Designing a minibinder against a DUF2188 domain

The target is a DUF2188 domain-containing protein from Streptosporangiaceae, with this sequence: MTATATERSTTDGLRQPWPDDRYEVRCDRESPFTGSRDRYHYAKNAVESAKALERAGLARRVMVVRLEDETVIYDRVGDVNLPPESW

The starting design is a 92-residue minibinder: SNYILYDRIKFPNRRLYLIFTVEVPPEKQKKLKKIFKDLLKEFIEIIKEELEEEEEEEEEEEEEEEDIIEKLDKILIKLKEKILKEFIKELQ

A model of the two together, with the target as the first chain:
Amino acid sequence: MTATATERSTTDGLRQPWPDDRYEVRCDRESPFTGSRDRYHYAKNAVESAKALERAGLARRVMVVRLEDETVIYDRVGDVNLPPESW
Amino acid sequence: SNYILYDRIKFPNRRLYLIFTVEVPPEKQKKLKKIFKDLLKEFIEIIKEELEEEEEEEEEEEEEEEDIIEKLDKILIKLKEKILKEFIKELQ
């Protein structure tokens, strides 16, 4: 699957490369669909994704990990819910 | 046997990182891969439309706008949920 680049010049560079992803949502489930991993740039979106999975009953456990240092910032089962200033 | 579906799509401006771990009966392997590919194609078109919309808004008067990175992160949240739901349905 290949997407065509949009060439345009703007002051903010929307056609510029995106910043690297910084957070990973680690979803654990049960057999036969045992899990998923996906990455986000903003912590708030990663945490929102984790909470959405929990509310929908799609995950047995979801963790959000800051990739820089492997810090767990959100893990309801493990009783971790760091405040936004610590993300 | 255990099975990992893995896809990194190189968008012009972003690389998706999305991995699913699924125990797939061999007879369902092609069907699950097709479901995944079709959903990605659908969401890639949505992302293309968002990028074109942001470009047009920047050419007009500036106003409060949502960060394009944040918009695409939210689209990814929806894509992941839909993939999970479709895979669960197929594997039931």
């Amino acid at each position: 699957m290949t997407a065509t680049a949009t060439e345009r010049s703007t002051t903010d560079g929307l056609r510029q490369p995106w910043p690297d992803d910084r957070y990973e949502v680690r979803c654990d489930r049960e057999s036969p669909f045992t899990g998923s991993r996906d990455r986000y740039h903003y912590a708030k979106n990663a945490v929102e994704s984790a909470k959405a999975l929990e509310r929908a009953g799609l995950a047995r456990r979801v963790m959000v990990v800051r990739l820089e240092d492997e810090t767990v910032i959100y893990d309801r089962v493990g009783d971790v819910n760091l405040p936004p200033e610590s993300w | 046997s255990n099975y990992i579906l893995y896809d990194r799509i190189k968008f012009p401006n972003r690389r998706l990182y999305l991995i699913f771990t699924v125990e797939v009966p061999p007879e369902k392997q092609k069907k699950l891969k097709k479901i995944f590919k079709d959903l990605l194609k659908e969401f890639i078109e949505i992302i293309k439309e968002e990028l074109e919309e942001e470009e047009e808004e920047e050419e007009e008067e500036e106003e409060e706008e949502e960060d394009i990175i944040e918009k695409l992160d939210k689209i990814l949240i929806k894509l992941k949920e839909k993939i999970l739901k479709e895979f669960i349905k197929e594997l039931q």

The binder's second strand, around Y17 and I19, pairs backbone to backbone with the target strand running from T34 to R39. Its second helix lies across the target's W18, Y40, L53 and F33, with binder K80 forming a salt bridge to target D38. Every structure and binding effect here is a prediction drawn from computer-modelled interfaces, and none is measured. Each mutant is compared with the incumbent, the best design so far.

1. What happens with N13Y/F20N/E23M, in and around the binder's second strand? Predicted affinity falls sharply. In the incumbent, N13 hydrogen-bonds to target L14 and W18, F20 rests against target F33 and S36, and E23 hydrogen-bonds to target S31. The mutant has no reliable placement on the target, so we cannot tell which edit does the damage.

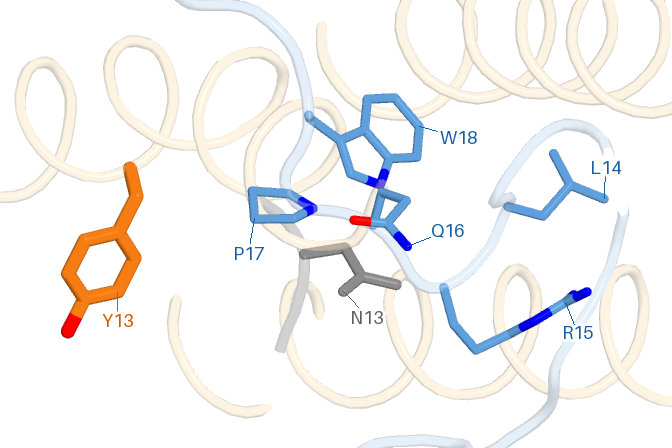
N13Y is overlaid on the earlier pose near target L14 and W18, with the old side chain gray, the new one orange and target residues blue. Dashes in these pictures mark polar contacts in a single prediction; the text goes by what most predictions agree on, which may be fewer bonds.

2. How about V22L/E23R in the loop after that strand, with K41H in the first helix? The modelled interaction gets weaker. L22 meets target F33 as valine did, and H41 only grazes target R8. R23 keeps its backbone bond to target P32 and reaches T34, but gives up the hydrogen bond to S31. Binder I69 also leaves target W18, and either loss could contribute.

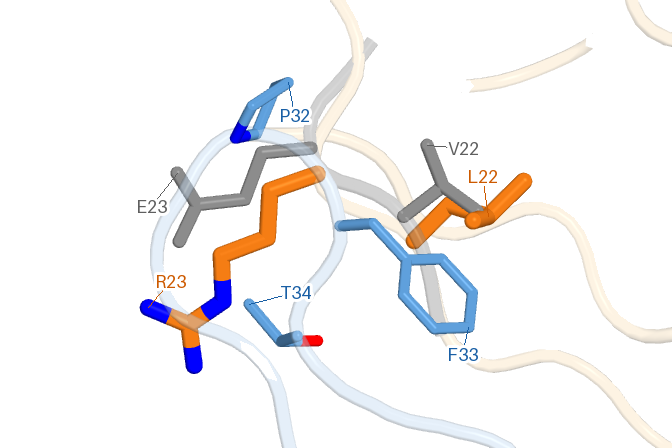
E23R and V22L are shown with target P32, F33 and T34.

3. What does K48E/L76F/E81L do to the two helices? Predicted affinity rises. In the second helix, L76 and E81 hardly reached the target. Now F76 lies against target D38 and Y40, and L81 against target A52 and L53. Binder position 48 makes no lasting contact either way. Better nonpolar packing is the likely explanation, though no edit is tested alone. All three carry forward in the new incumbent.

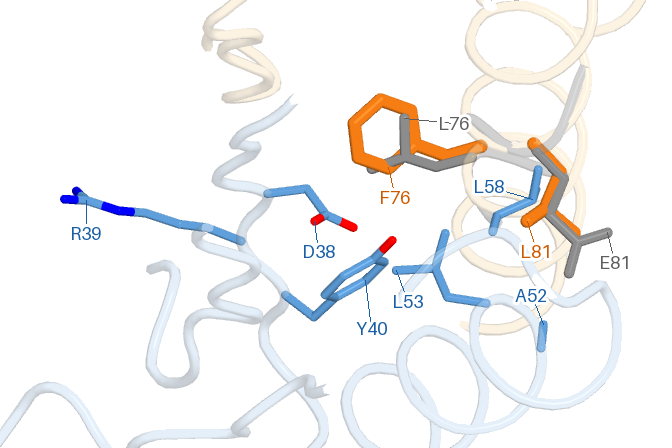
E81L and L76F are shown with target D38, Y40, A52 and L53.

4. Does E55M, in the first helix, make a difference? Predicted affinity stays about level. The glutamate has no stable contact and the methionine merely brushes target R15, apparently too little to matter. The incumbent stays.

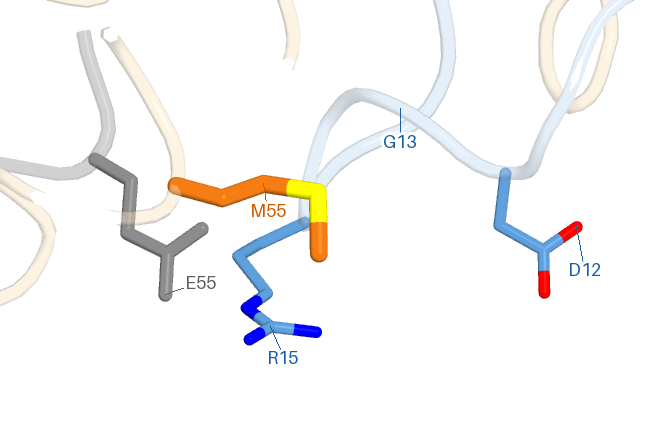
E55M is shown with target D12, G13 and R15.

5. Where does K10E/L51Q/L81H take us? Predicted affinity decreases, and the binder shifts. Loop position 10 and first-helix position 51 have at most faint contacts before and after. H81 still meets target A52 and L53, but a polar ring plausibly suits that nonpolar patch less well than leucine. Nearby, binder I77 loses target E48 and binder L84 loses target L58.

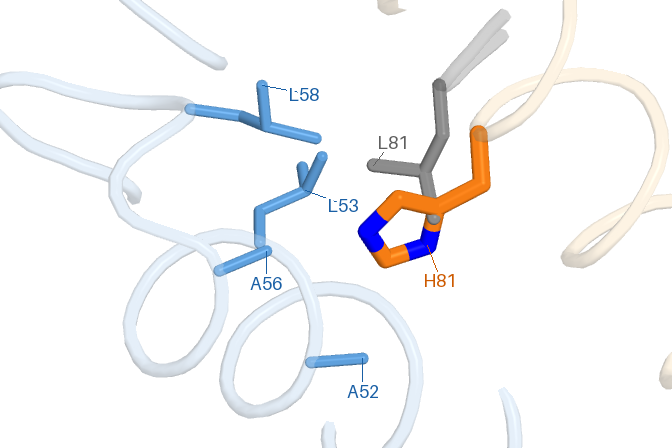
L81H is shown with target A52, L53, A56 and L58.

6. What about R14Y, in the loop before the second strand? The modelled interaction is essentially unchanged. Tyrosine leans on target W18 as arginine did, but cannot keep the salt bridge to target D21. That charge pair seems to add little in this pose, and the arginine stays.

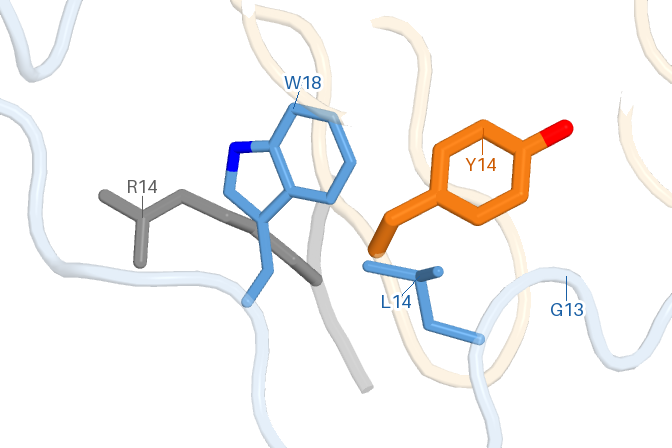
R14Y is shown with target G13, L14 and W18.

7. How does I9F/E65I/I77K/K80R fare, with two edits in loops and two in the second helix? The modelled interaction gets much weaker. Yet F9 newly reaches target R8 and T10, I65 reaches target Q16, and K77 gains a salt bridge to target E48. R80 keeps the bridge to target D38, but trades S49 and L53 for S36, while binder F76 comes away from target D38 and Y40. Disturbed packing along the helix may outweigh everything gained.

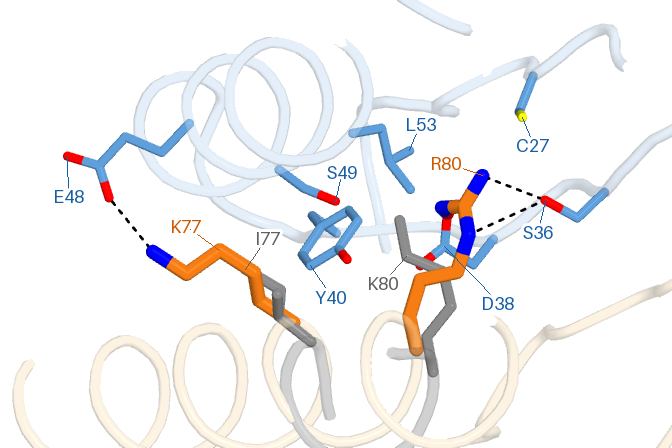
K80R and I77K are shown with target S36, D38, Y40, E48, S49 and L53.

8. And Y6V, in a loop near the binder's N-terminus? Predicted affinity hardly moves. Both side chains only skim the target around A5, which suggests a peripheral position. Binder E23 also loses its hydrogen bond to target S31 at no evident cost, so that bond is a doubtful explanation for mutant 2.

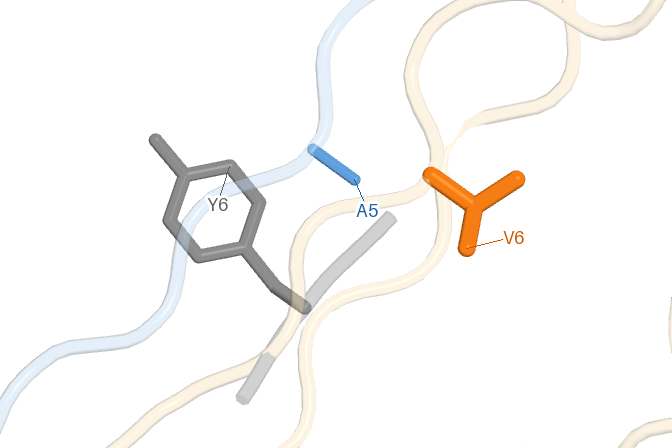
Y6V is shown with target A5.

9. What follows from K80M alone, in the second helix? Predicted affinity falls steeply, and the model finds no dependable pose. The lysine lay against target L53, paired with D38 and hydrogen-bonded to S49. Methionine has a similar shape but lacks the charged amine, so those polar bonds probably anchor the helix. Arginine kept the charge in mutant 7 but missed S49, hinting that geometry matters too.

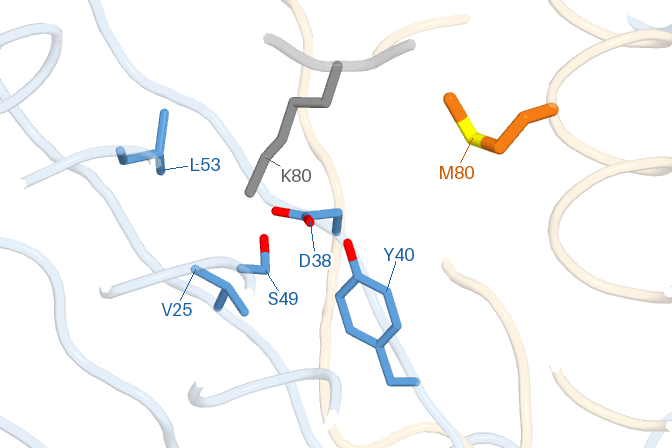
K80M is overlaid on the earlier pose near target D38, S49 and L53.

10. What do we get from K10M/N13L/Y17W/F76V, spread over loop, strand and helix? Predicted affinity decreases greatly. The incumbent's K10 and N13 touch the target only lightly, while Y17 lies on target R37 and R39, and F76 on D38 and Y40. A bulkier strand residue or a smaller helix residue could spoil that fit, but the mutant's placement is too uncertain to say.

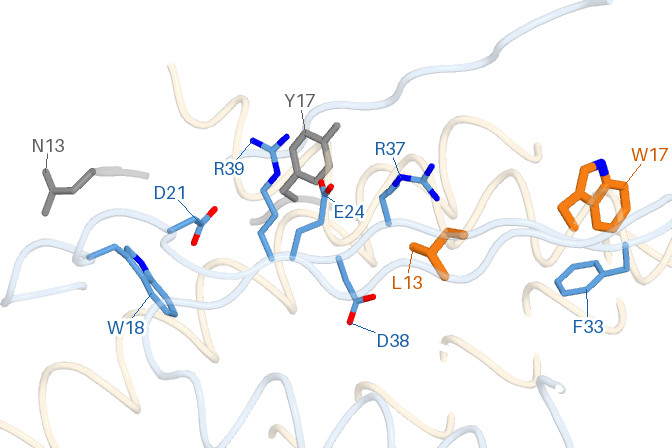
Y17W and N13L are overlaid on the earlier pose near target W18, R37 and R39.

11. Does the loop edit D7N change anything? The modelled interaction holds about steady. Aspartate grazes target T4, A5 and T6, and asparagine makes no lasting contact. The charge here appears unimportant, and the edit is not kept.

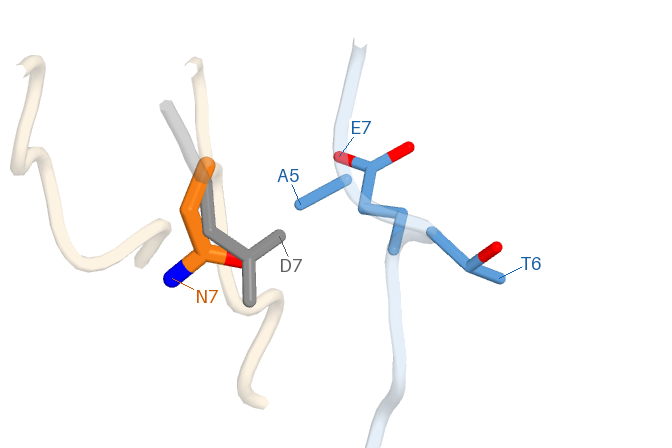
D7N is shown with target A5, T6 and E7.

12. What comes of E48A/D73F/I77R, again in the helices? The modelled interaction gets far weaker, with no trustworthy pose. Binder E48 had no regular contact, but D73 hydrogen-bonded to target N45, and I77 sat against target Y40, E48 and S49. Phenylalanine cannot make that bond, and arginine brings charge into a packed position. Either could be responsible.

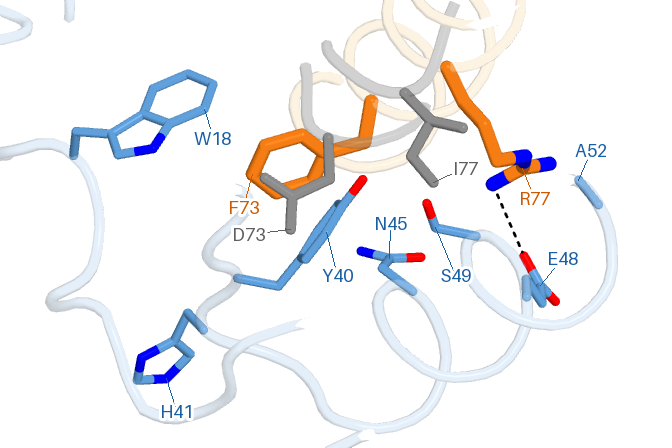
D73F and I77R are shown with target Y40, N45, E48 and S49.

13. What should we expect of E23D/I77K/K80L? Predicted affinity drops a long way, and the binder has no settled position. Aspartate shortens the loop side chain that reached target S31, and lysine replaces the helix's nonpolar I77. Leucine at 80 cannot bond to target D38 or S49, which, judging by K80M, might be enough by itself.

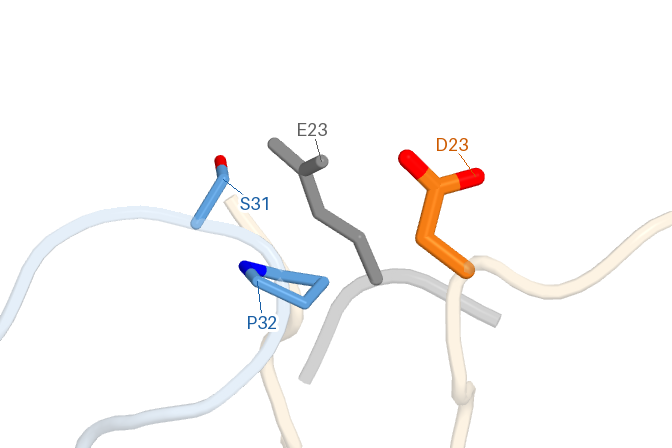
E23D is overlaid on the earlier pose near target S31 and P32.

14. What does T21P do, just past the end of the second strand? Predicted affinity increases. Threonine made backbone bonds with target T34 and G35, whereas proline, lacking an amide hydrogen, rests against T34. The strand pairing slides: binder Y17 moves from target R39 to R37, and binder I19 from R37 to T34 and G35. Binder P12 now meets target W18, and binder L16 meets target D38. Proline probably favors this better-fitting register, and the mutant becomes the incumbent.

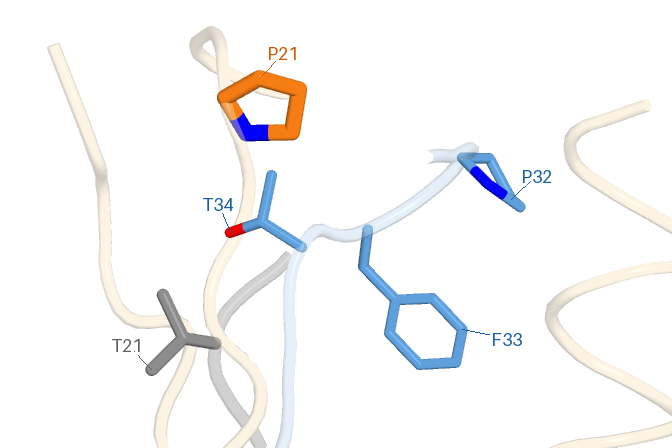
T21P is shown with target P32, F33 and T34.

15. How does the loop before that strand respond to P12L? The modelled interaction gets substantially weaker. The proline sat against target W18, and with leucine no convincing pose emerges. Since leucine is also nonpolar, the loop may depend on proline's restricted backbone.

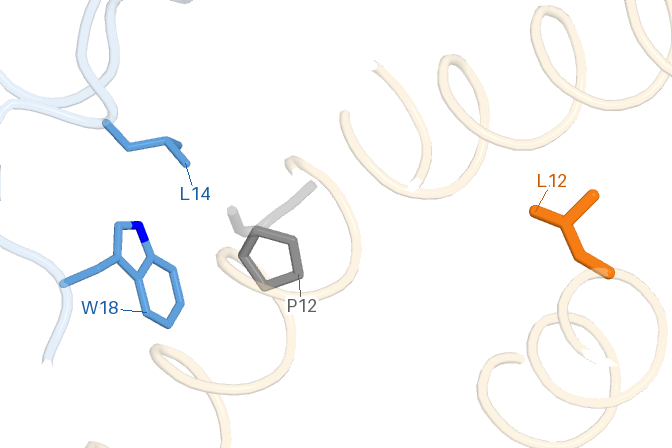
P12L is overlaid on the earlier pose near target L14 and W18.

16. What about Y17E, within the second strand? Predicted affinity is much the same. Glutamate loses the ring's contact with target R37 but preserves the backbone bond to it, suggesting that the backbone does the work here. The incumbent keeps its tyrosine.

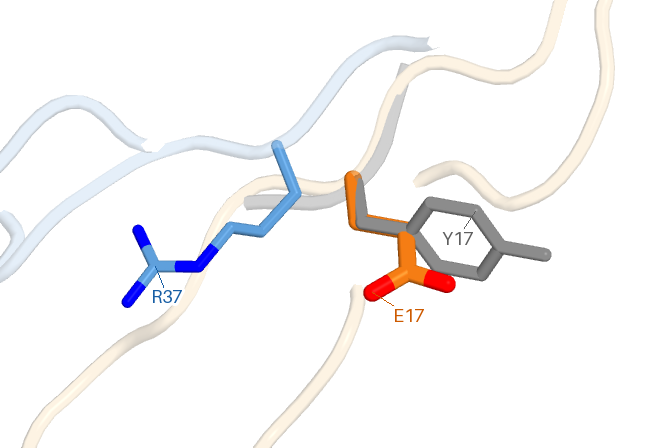
Y17E is shown with target R37.

17. What is the effect of N13H/I19T/E55L/D73N? Predicted affinity rises, and the pose adjusts. In the loop, H13 stays on target W18. T19, a good strand former, keeps the backbone bonds to target T34 and G35 while shedding isoleucine's packing on G35 and R37. In the helices, L55 newly contacts target R15, and N73 retains the hydrogen bond to target N45. Binder K10 also gains backbone pairing with target T10, although binder P12 leaves target W18 and binder F76 leaves target Y40. No single edit can be credited, and all four are kept.

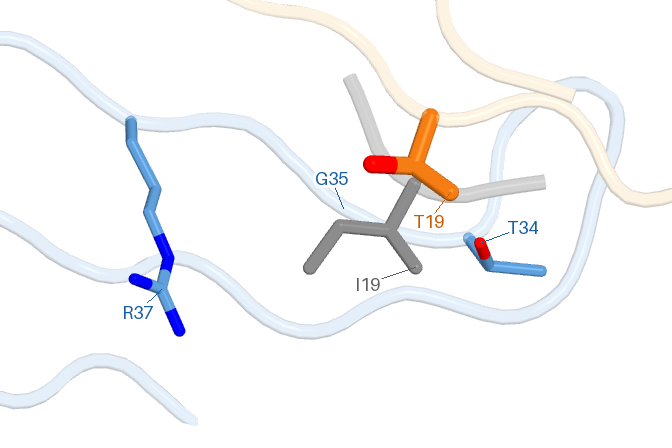
I19T is shown with target T34, G35 and R37.

That mutant is the best design overall, with predicted affinity far above the start and a confidently modelled interface. It carries N13H/I19T/T21P/K48E/E55L/D73N/L76F/E81L: SNYILYDRIKFPHRRLYLTFPVEVPPEKQKKLKKIFKDLLKEFIEIIEEELEEELEEEEEEEEEEEDIIEKLNKIFIKLKLKILKEFIKELQ

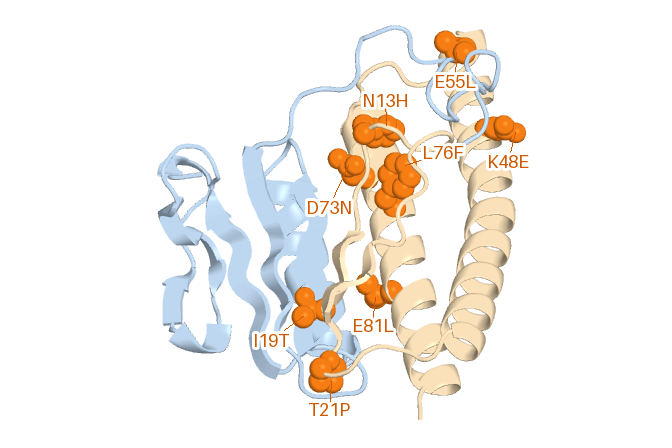
The final complex is shown with the target pale blue, the binder pale orange and the side chains that differ from the start as orange spheres.

What, then, does this target want? The predictions favor a binder strand whose positions 17 and 19 pair by backbone with target R37, T34 and G35, flanked by prolines at 12 and 21. Along the second helix, they favor lysine at 80 for target D38 and S49, and a small hydrogen-bonding residue at 73 for target N45. Around these, the favored side chains are nonpolar: binder I69, L72 and F76 on target W18, I77 on Y40, L81 on A52 and L53, and L84 and I88 on F33.

The clearest things to avoid are removing the charge at binder position 80 and replacing P12 with leucine. Charge at 77 and histidine at 81 also look unfavorable, though they appear only alongside other edits. Single edits at binder positions 6, 7 and 55, which scarcely reach the target, leave predicted affinity about where it was.